The starting design is a 116-residue nanobody that meets its target, a helix-turn-helix transcriptional regulator from Herpetosiphonaceae, with all three of its CDR loops. Every structure and every effect on binding here is a computational call, with nothing measured. Residues are numbered sequentially along each chain, not by an antibody scheme.

Target sequence: MDTVGQLINDLFQTHRKPDGKEYTHKEIFLATGGAIDPSYLSRLRHDKIPNPGRETLLALCRVFKVPPSYFFPELEHLAEGAPEPTTPQLQFRLALRASRLQPDVQEKLEQLFRALQGEDK

Starting nanobody: QVQLVESGGGLVQPGGRLRLSCAASGFTSGITIMQWYRQSPGTERELVAAIYMFTGDTDYGDSVKGRFTISRDNAKTTVYLEMNSLKPEDTATYYCSAARGSSRYWGRGTQVTVSS

Structure prediction before any mutation:
């Protein structure tokens, strides 16, 4: 399961400036109107803030121009009204939620599946 | 998995135009950005254009701004690159890229050659 910090790191890597370089923390600070200072952004990216506030996530969505659902990939299946899931991880997640297993067991099995798929971050 | 298929490359004279297409298939829900990159022999790969799939906003590299236009067909998850006023320095292999969550996908590329 991707952490909030990992999801933020992925935005820097995939939503680059036109010159191909990643945005700097200062650029994010200025683009958010000062809402996310560089020290706070560093803590977010290092998973020091596991549950950032609504306004922080909205500010990131505005700057990187992604929908709020970007930060909640575990809810992707709810948006569809549930035809077949499209990735092995999502297919496995939906199968777990259809099972009679306790939620903590489901979470542990999902973590194991993710590790077996070779996802290391 | 997301698969990307580029098409529309070819040989064209200076001042000409081409339209590239990039069709995304597979698990396309959740793609947040699609981009065109290019690379010519002996140079570094460069970002040409980007479209933010949530907002529809676009960005362009300085060398193509005003000449190229990126657009999309949301119903088919296809993006286009309209290339006008083509110059010999636009000669390159053009690659489509898409980001979905932590994953980044690339097409095989399509060759564009601008020569008299």
């Amino acid at each position: 399961m991707d952490t909030v910090g990992q999801l933020i790191n992925d935005l820097f890597q995939t939503h680059r400036k036109p010159d191909g370089k990643e945005y700097t923390h200062k650029e994010i600070f200025l683009a958010t109107g000062g809402a996310i200072d560089p020290s706070y952004l560093s803590r977010l990216r290092h998973d020091k803030i596991p549950n950032p506030g609504r306004e922080t996530l909205l500010a990131l969505c505005r700057v990187f121009k992604v929908p709020p659902s970007y930060f909640f990939p575990e809810l992707e299946h709810l948006a569809e009204g549930a035809p077949e899931p499209t990735t092995p991880q999502l297919q496995f997640r939906l199968a777990l939620r259809a099972s009679r297993l306790q939620p903590d067991v489901q979470e542990k099995l999902e973590q194991l599946f993710r590790a077996l798929q070779g996802e290391d971050k | 998995q997301v698969q990307l298929v580029e098409s529309g490359g070819g040989l064209v004279q200076p001042g000409g135009r081409l339209r590239l297409s990039c069709a995304a298939s597979g698990f396309t829900s959740g793609i947040t950005i699609m981009q065109w990159y290019r690379q010519s022999p002996g140079t570094e790969r460069e970002l040409v254009a980007a479209i933010y799939m949530f907002t529809g906003d676009t960005d362009y590299g300085d060398s193509v701004k005003g000449r190229f236009t990126i657009s999309r067909d949301n119903a088919k998850t296809t993006v286009y690159l309209e290339m006008n006023s083509l110059k010999p320095e636009d000669t390159a292999t053009y690659y489509c890229s898409a980001a979905r969550g932590s994953s980044r996908y690339w097409g095989r590329g399509t060759q564009v050659t601008v020569s008299s």

CDR1 gathers around the target's Thr14, His15 and Val66. CDR2 covers the target loop from Lys65 to Pro67, while framework Leu47 rests on the target's Pro18. CDR3 reaches the target's Gln13, Thr14 and Glu76. Each variant is built on the running best, which begins as this design.

The first variant pairs Y52H with S102P. In CDR2, Tyr52 lies against the target's His15 and Lys65, while Ser102 in CDR3 grazes its Asp2 and Asp10. The variant is predicted to bind far less favorably than the running best. It finds no reliable pose. Histidine offers less packing surface and proline restricts the backbone, so either could be responsible.

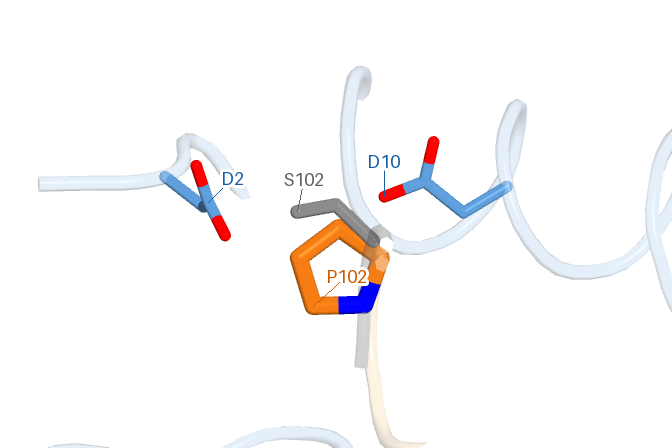
S102P overlaid on the earlier pose near target Asp2 and Asp10, with the old side chain gray, the new one orange and target residues blue. Here and below, any dashes link polar atoms that lie close in one sampled model; a bond that most other predictions lack is treated as absent in the text.

Next come S29M and F54I. Ser29 in CDR1 brushes the target's Glu76 and Glu80, and Phe54 in CDR2 covers its Lys65, Val66 and Pro67. The predicted interface is far worse than that of the running best, with no dependable placement. A branched isoleucine may be a poor substitute for a flat ring on this loop.

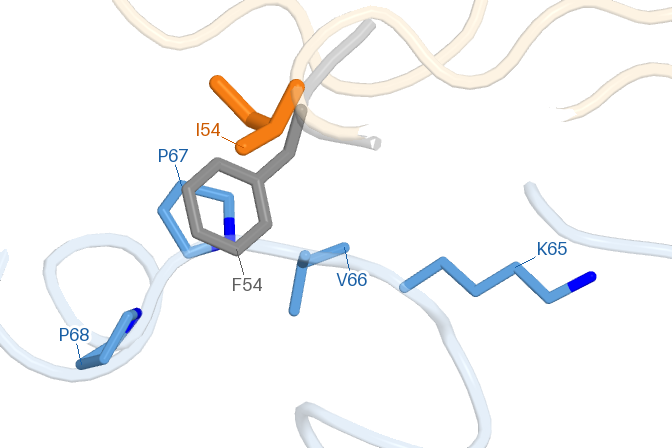
F54I overlaid on the earlier pose, beside target Lys65 through Pro68.

F27Q, T32Y and Y52W arrive together. In CDR1, Phe27 has no lasting target contact, while Thr32 hydrogen-bonds to the target's His15 and touches Val66. Tyr52 also meets His15. Carrying these swaps, the modelled complex appears far less stable than the running best. Its geometry is uncertain, and the loss can't be pinned on any one swap.

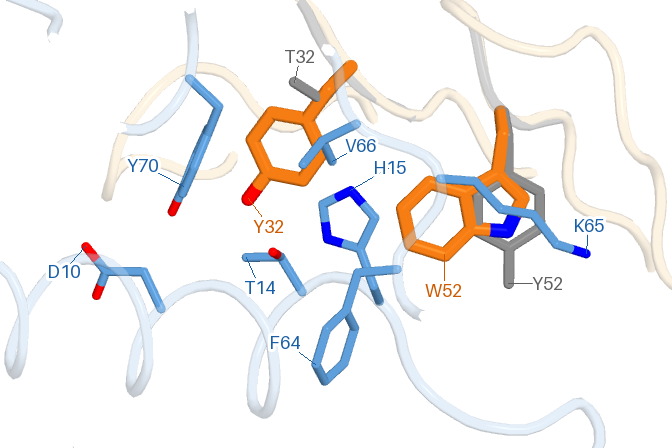
Y52W and T32Y overlaid on the earlier pose, near target His15, Lys65, Val66 and Tyr70.

Another variant combines I33Q, Y52R and R104Q. Ile33 in CDR1 and Tyr52 both press on the target's His15. Arg104 in CDR3 hydrogen-bonds to the target's Gln13 backbone, but sits near the like-charged Arg16. Computed binding is far less favorable than for the running best, and no clear pose emerges. Plausibly the His15 patch misses its nonpolar cover, or the new Arg52 is repelled by the target's Lys65.

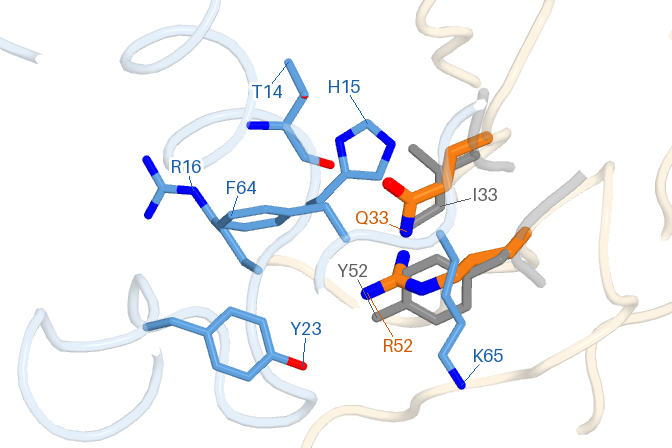
Y52R and I33Q near target His15, Arg16 and Lys65.

G30V and R100L approach the target's Glu76 from two sides: Gly30 in CDR1 skims it, and Arg100 in CDR3 forms a salt bridge with it. The computed interface is far worse than that of the running best. The binder's position is unresolved. Leucine cannot pair with a charge, and valine may deny CDR1 a backbone shape that glycine allows.

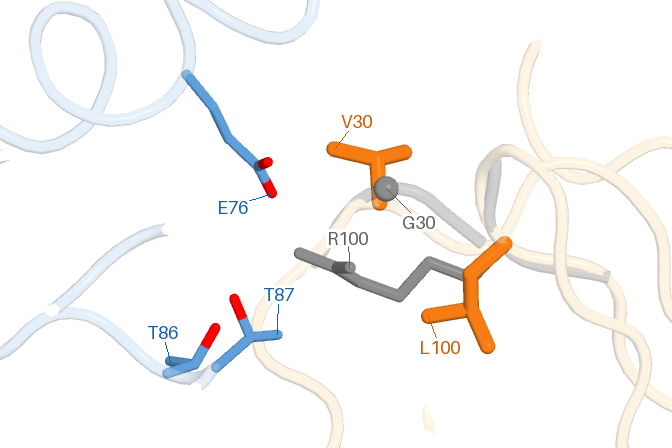
G30V and R100L overlaid on the earlier pose, near target Glu76, Thr86 and Thr87.

With F27V and Y52M, one swap falls on the noncontacting Phe27 and the other on Tyr52, against the target's His15 and Lys65. The predicted complex appears far less stable than the running best and has no settled arrangement. Flexible methionine may not replace a rigid ring, though Phe27 could also be supporting CDR1 from within.

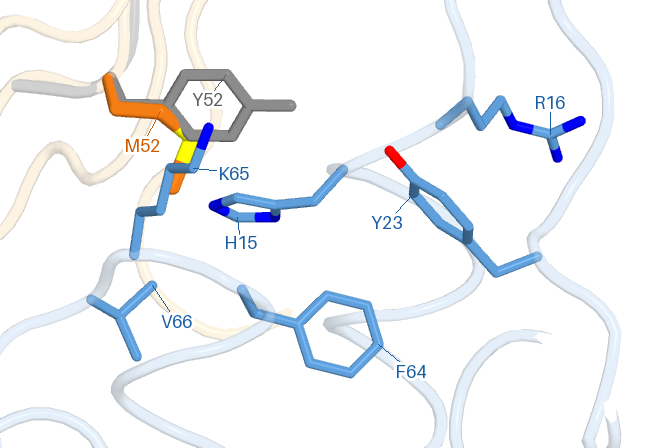
Y52M overlaid on the earlier pose, near target His15, Phe64 and Lys65.

D59A and R104N replace Asp59, a CDR2 residue resting on the target's Pro18, and Arg104, which bonds to its Gln13 backbone. This variant is predicted to bind less favorably than the running best. Ala59 makes no consistent contact, and Asn104 only grazes the target's Thr14. The shorter side chains apparently give up more than is gained by removing the charge near Arg16.

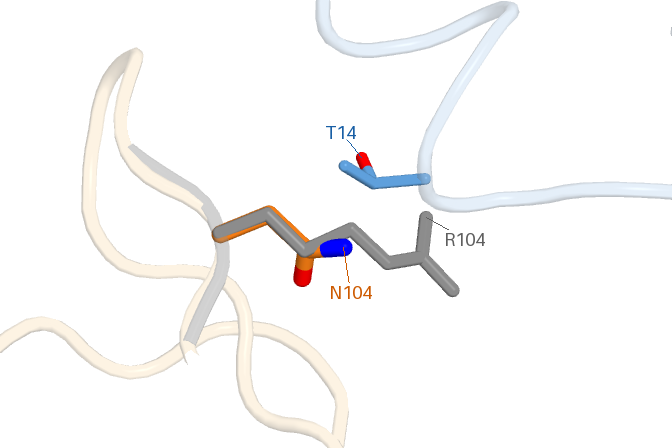
R104N beside target Thr14, with the old binder overlaid on the new pose.

I33L, Y52S and R104A alter both Ile33 and Tyr52 at the target's His15, along with Arg104 at Gln13. The modelled interface is far worse than that of the running best, without a trustworthy pose. Leucine is a mild change, so the large losses of side chain at 52 and 104 are the likelier causes.

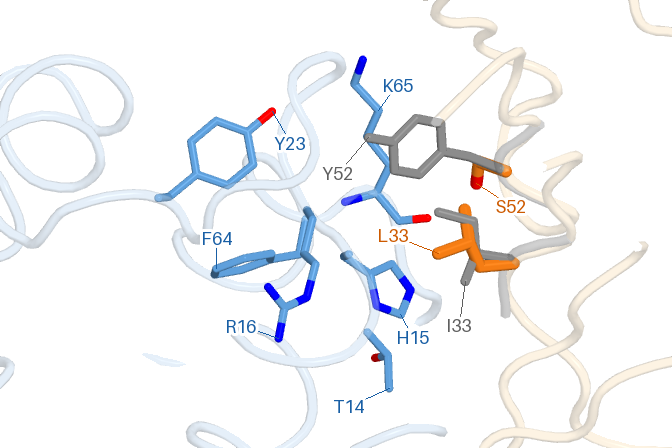
Y52S and I33L overlaid on the earlier pose, near target Thr14, His15 and Lys65.

F27L, R100L and R104S change the noncontacting Phe27 and both CDR3 arginines, which hold the target's Glu76 and Gln13. The computed complex appears less stable than the running best. The binder shifts, neither leucine keeps hold of the target, and Ser104 just brushes Thr14. Losing two polar links probably explains the drop, although a pose survives without them.

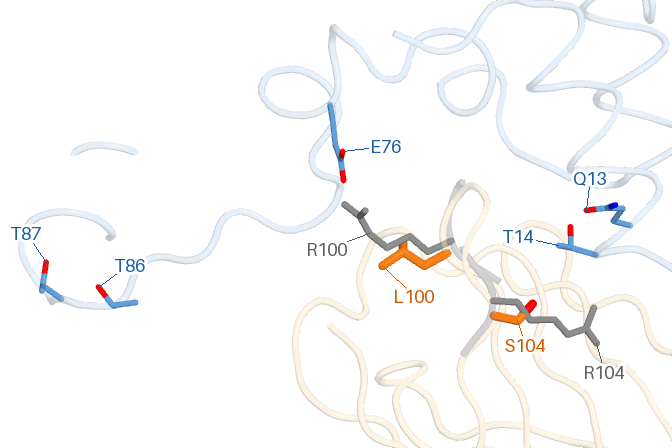
R104S and R100L near target Gln13, Thr14 and Glu76.

F27Y, S29R and I33S all fall in CDR1. Phe27 stays off the target, Ser29 skims its Glu76 and Glu80, and Ile33 leans on its His15. The variant is predicted to bind far less favorably than the running best, and cannot be placed reliably. Arginine might suit the nearby glutamates, but serine at 33 likely leaves His15 poorly covered.

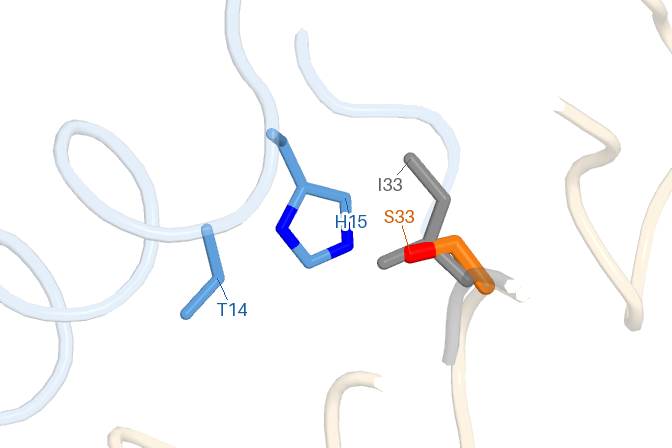
I33S overlaid on the earlier pose, beside target Thr14 and His15.

Then come D57G and G101A. Asp57 in CDR2 sits against the target's Lys65 and forms a salt bridge with it, while Gly101 in CDR3 lightly touches Asp10 and Tyr70. The predicted interface is worse than that of the running best. The pose is uncertain, but deleting the charge partner of Lys65 is a reasonable suspect.

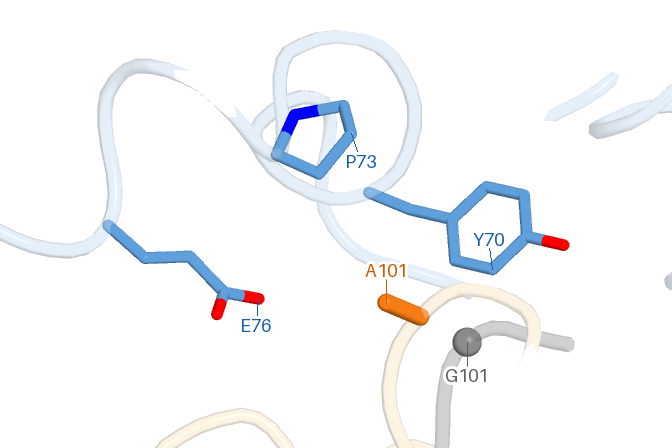
G101A near target Tyr70, Pro73 and Glu76.

I33T, F54L and D57W replace Ile33 at the target's His15, Phe54 on its Lys65 to Pro67 loop, and Asp57 at Lys65. With all three, the modelled complex appears far less stable than the running best, and no convincing pose remains. A nonpolar contact, an aromatic ring and a salt bridge are disturbed at once, so their costs can't be separated.

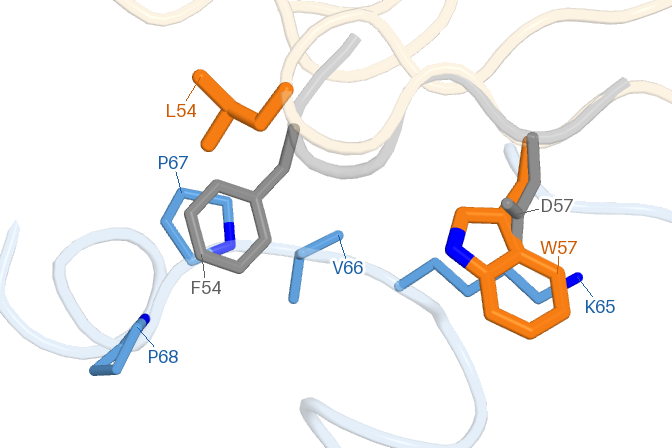
F54L and D57W overlaid on the earlier pose, beside target Lys65 through Pro68.

S29N and T32W change Ser29, at the fringe of the target's Glu76 and Glu80, and Thr32, which bonds to His15 and touches Val66. From the simulations, the variant is expected to bind far less favorably than the running best. Its placement is unclear. Tryptophan's double ring may fit badly here, though the asparagine could contribute.

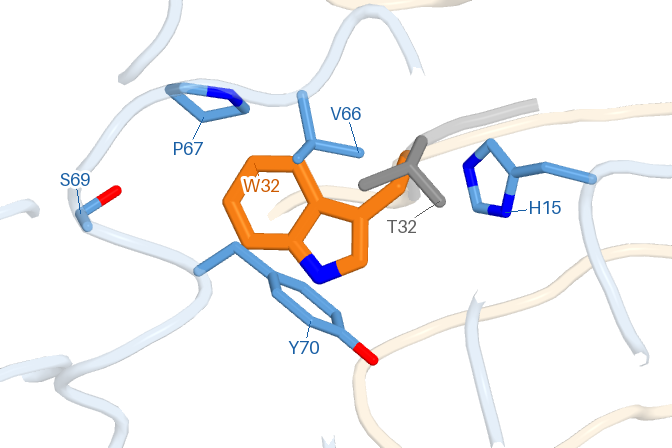
T32W near target His15, Val66, Pro67 and Tyr70.

S29T and G101R replace two residues with only glancing contacts: Ser29 at the target's Glu76 and Glu80, and Gly101 at its Asp10 and Tyr70. The computed interface is far better than that of the running best, and both swaps carry forward. Thr29 still only grazes Glu76. Arg101, however, lies against the target's Leu7, Tyr70 and Pro73, hydrogen-bonds to the backbone of Ser69 and Tyr70, and forms a salt bridge with Glu76.

The binder's Ser102 also gains a backbone hydrogen bond to Asp10. Arg100 loses its bridge, and Arg104 leaves both Gln13 and Arg16. Arg101 is the likely driver, though it is never tested alone: its long stalk and charged tip suit a site that mixes nonpolar and acidic residues.

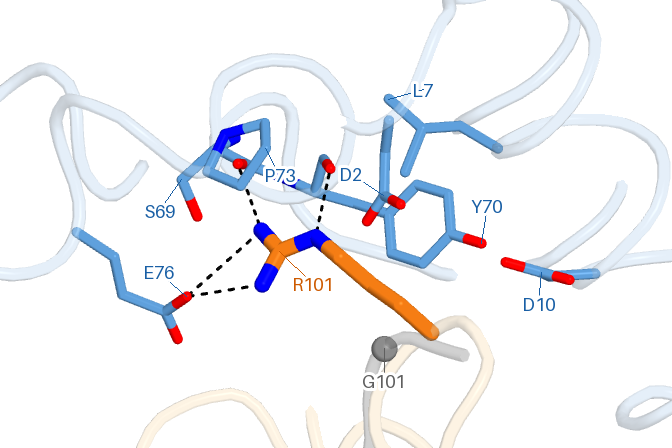
G101R among target Leu7, Asp10, Ser69, Tyr70, Pro73 and Glu76.

On this background come T32Y, I33L and M53L. In the starting pose, Thr32 and Ile33 meet the target's His15, with Thr32 also on Val66. Met53 in CDR2 has no regular contact. The predicted complex appears more stable than the running best, and all three swaps are kept. Tyr32 gives up the His15 hydrogen bond but spreads across the target's Val66, Pro67 and Tyr70. Leu33 still covers His15, and Leu53 stays off the target.

The pose shifts, so that Arg100 regains Glu76 and Arg101 pairs with the target's Asp2 and Asp10. Tyr52 loses His15, Asp59 loosens from Pro18, and Arg101 releases Ser69. Broader nonpolar packing and extra charge pairs plausibly supply the gain. T32Y fared poorly alongside F27Q and Y52W, so its value seems to depend on its company.

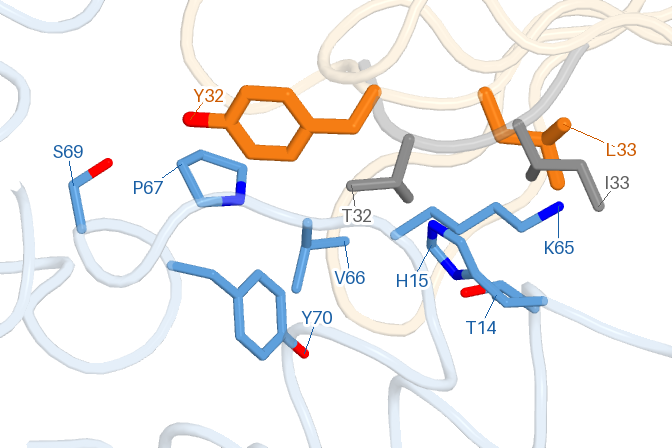
T32Y and I33L near target His15, Val66, Pro67 and Tyr70.

T29D, Y32N and R104Q follow. Thr29 now rests on the target's Glu76, Tyr32 spans Val66, Pro67 and Tyr70, and Arg104 is again near Arg16. Predicted binding is far less favorable than for the running best. In a shifted pose, Asn32 keeps Val66 and Pro67 but loses Tyr70, Asp29 only skims the target's Ala79, and Gln104 brushes Thr14. The binder's Ser102 loses a backbone hydrogen bond to Gln13. The missing ring probably matters, and Glu76 may repel the aspartate.

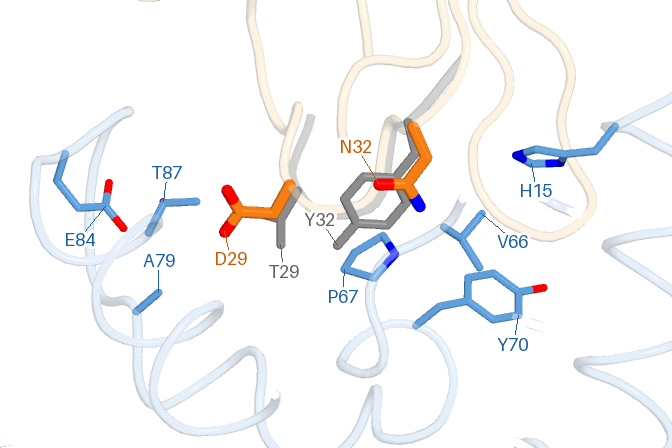
Y32N and T29D near target Val66, Pro67, Tyr70 and Ala79.

T29S, Y32N and L33I replace Thr29 at the target's Glu76, Tyr32 at its Val66, Pro67 and Tyr70, and Leu33 at His15. The modelled interface is far worse than that of the running best. Ser29 merely grazes Glu76, Ile33 keeps His15, and Asn32 again misses Tyr70.

As the binder moves, Tyr52 recovers His15, Asp59 recovers Pro18, and Arg104 bonds to the Thr14 backbone. Meanwhile Arg101 and Ser102 lose their backbone hydrogen bonds to the target's Thr14 and Gln13. Y32N is common to this variant and the previous one, which suggests the ring helps hold CDR3 in register.

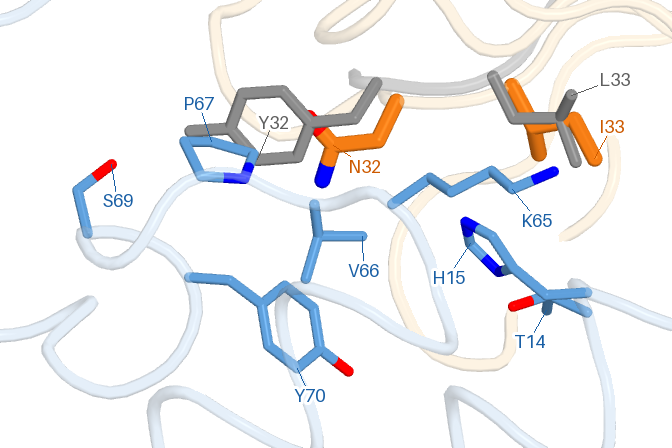
Y32N and L33I near target His15, Val66, Pro67 and Tyr70.

Y52F, D59R and R101K change Tyr52 on the target's Lys65, Asp59 at the edge of Pro18, and Arg101, which engages Asp2, Leu7, Asp10, Thr14 and Tyr70. The computed complex appears far less stable than the running best. The pose moves, with Phe52 still on Lys65 and Arg59 now close to that same positive charge. Lys101 keeps only the Asp2 salt bridge. Repulsion at 59 may share the blame with lysine's lack of arginine's broad, flat tip.

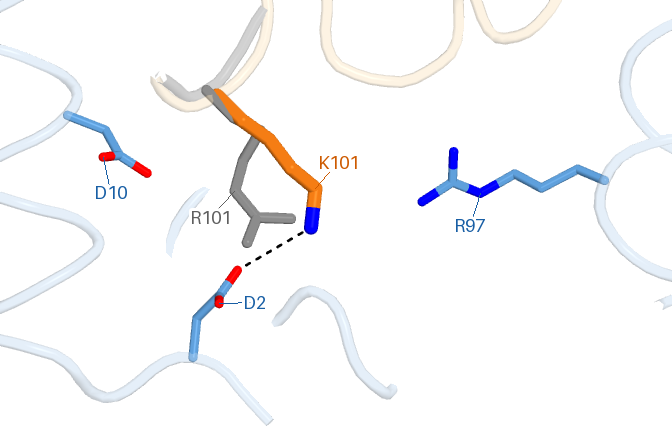
R101K near target Asp2, Asp10 and Arg97, with the old binder overlaid on the new pose.

A99H, R100W and R104S all sit in CDR3. Ala99 nestles against the target's Thr14, Arg100 pairs with Glu76, and Arg104 neighbors Arg16. The variant is predicted to bind far less favorably than the running best and has no credible pose. Histidine may crowd Thr14, and tryptophan cannot replace the salt bridge.

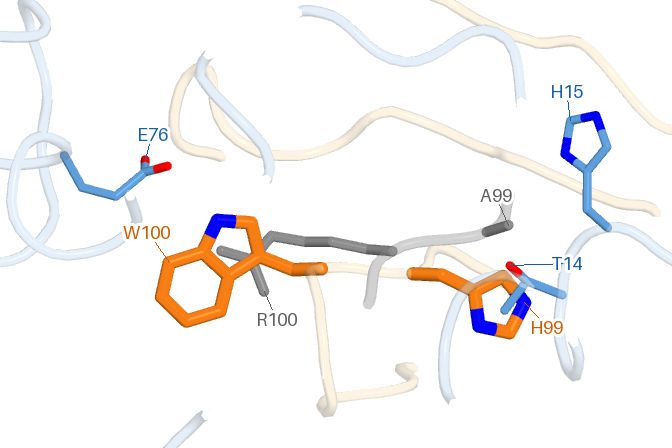
A99H and R100W near target Thr14, His15 and Glu76.

The best design overall carries S29T, T32Y, I33L, M53L and G101R. Its interface is modelled with confidence, and it is predicted to bind far more favorably than the start.

Final nanobody: QVQLVESGGGLVQPGGRLRLSCAASGFTTGIYLMQWYRQSPGTERELVAAIYLFTGDTDYGDSVKGRFTISRDNAKTTVYLEMNSLKPEDTATYYCSAARRSSRYWGRGTQVTVSS

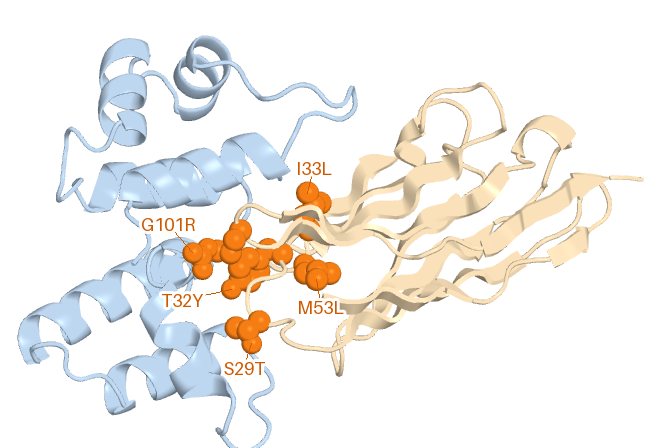
The whole final complex, with the target pale blue, the binder pale orange and side chains that differ from the start as orange spheres.

For this target, the predictions favor arginine at binder position 101, lying along the target's Leu7 and Tyr70 and pairing with Asp2 and Asp10. Two more charge pairs flank it: binder Arg100 with target Glu76, and binder Asp57 with target Lys65. The target's Lys65 to Tyr70 stretch seems to want aromatic cover, supplied by Tyr32, Tyr52 and Phe54. A nonpolar side chain at 33 suits the target's His15, a small one at 99 fits against Thr14, and threonine at 29 rests on Glu76.

The predictions disfavor trading away those rings, making position 33 polar, or substituting lysine at 101. They also argue against a positive charge near the target's Lys65 or a negative one near its Glu76. No variant that replaces Arg104 comes out ahead, despite that residue's closeness to the target's Arg16. Because every variant carries several swaps, these preferences are inferred from combinations, and none is established for a single residue.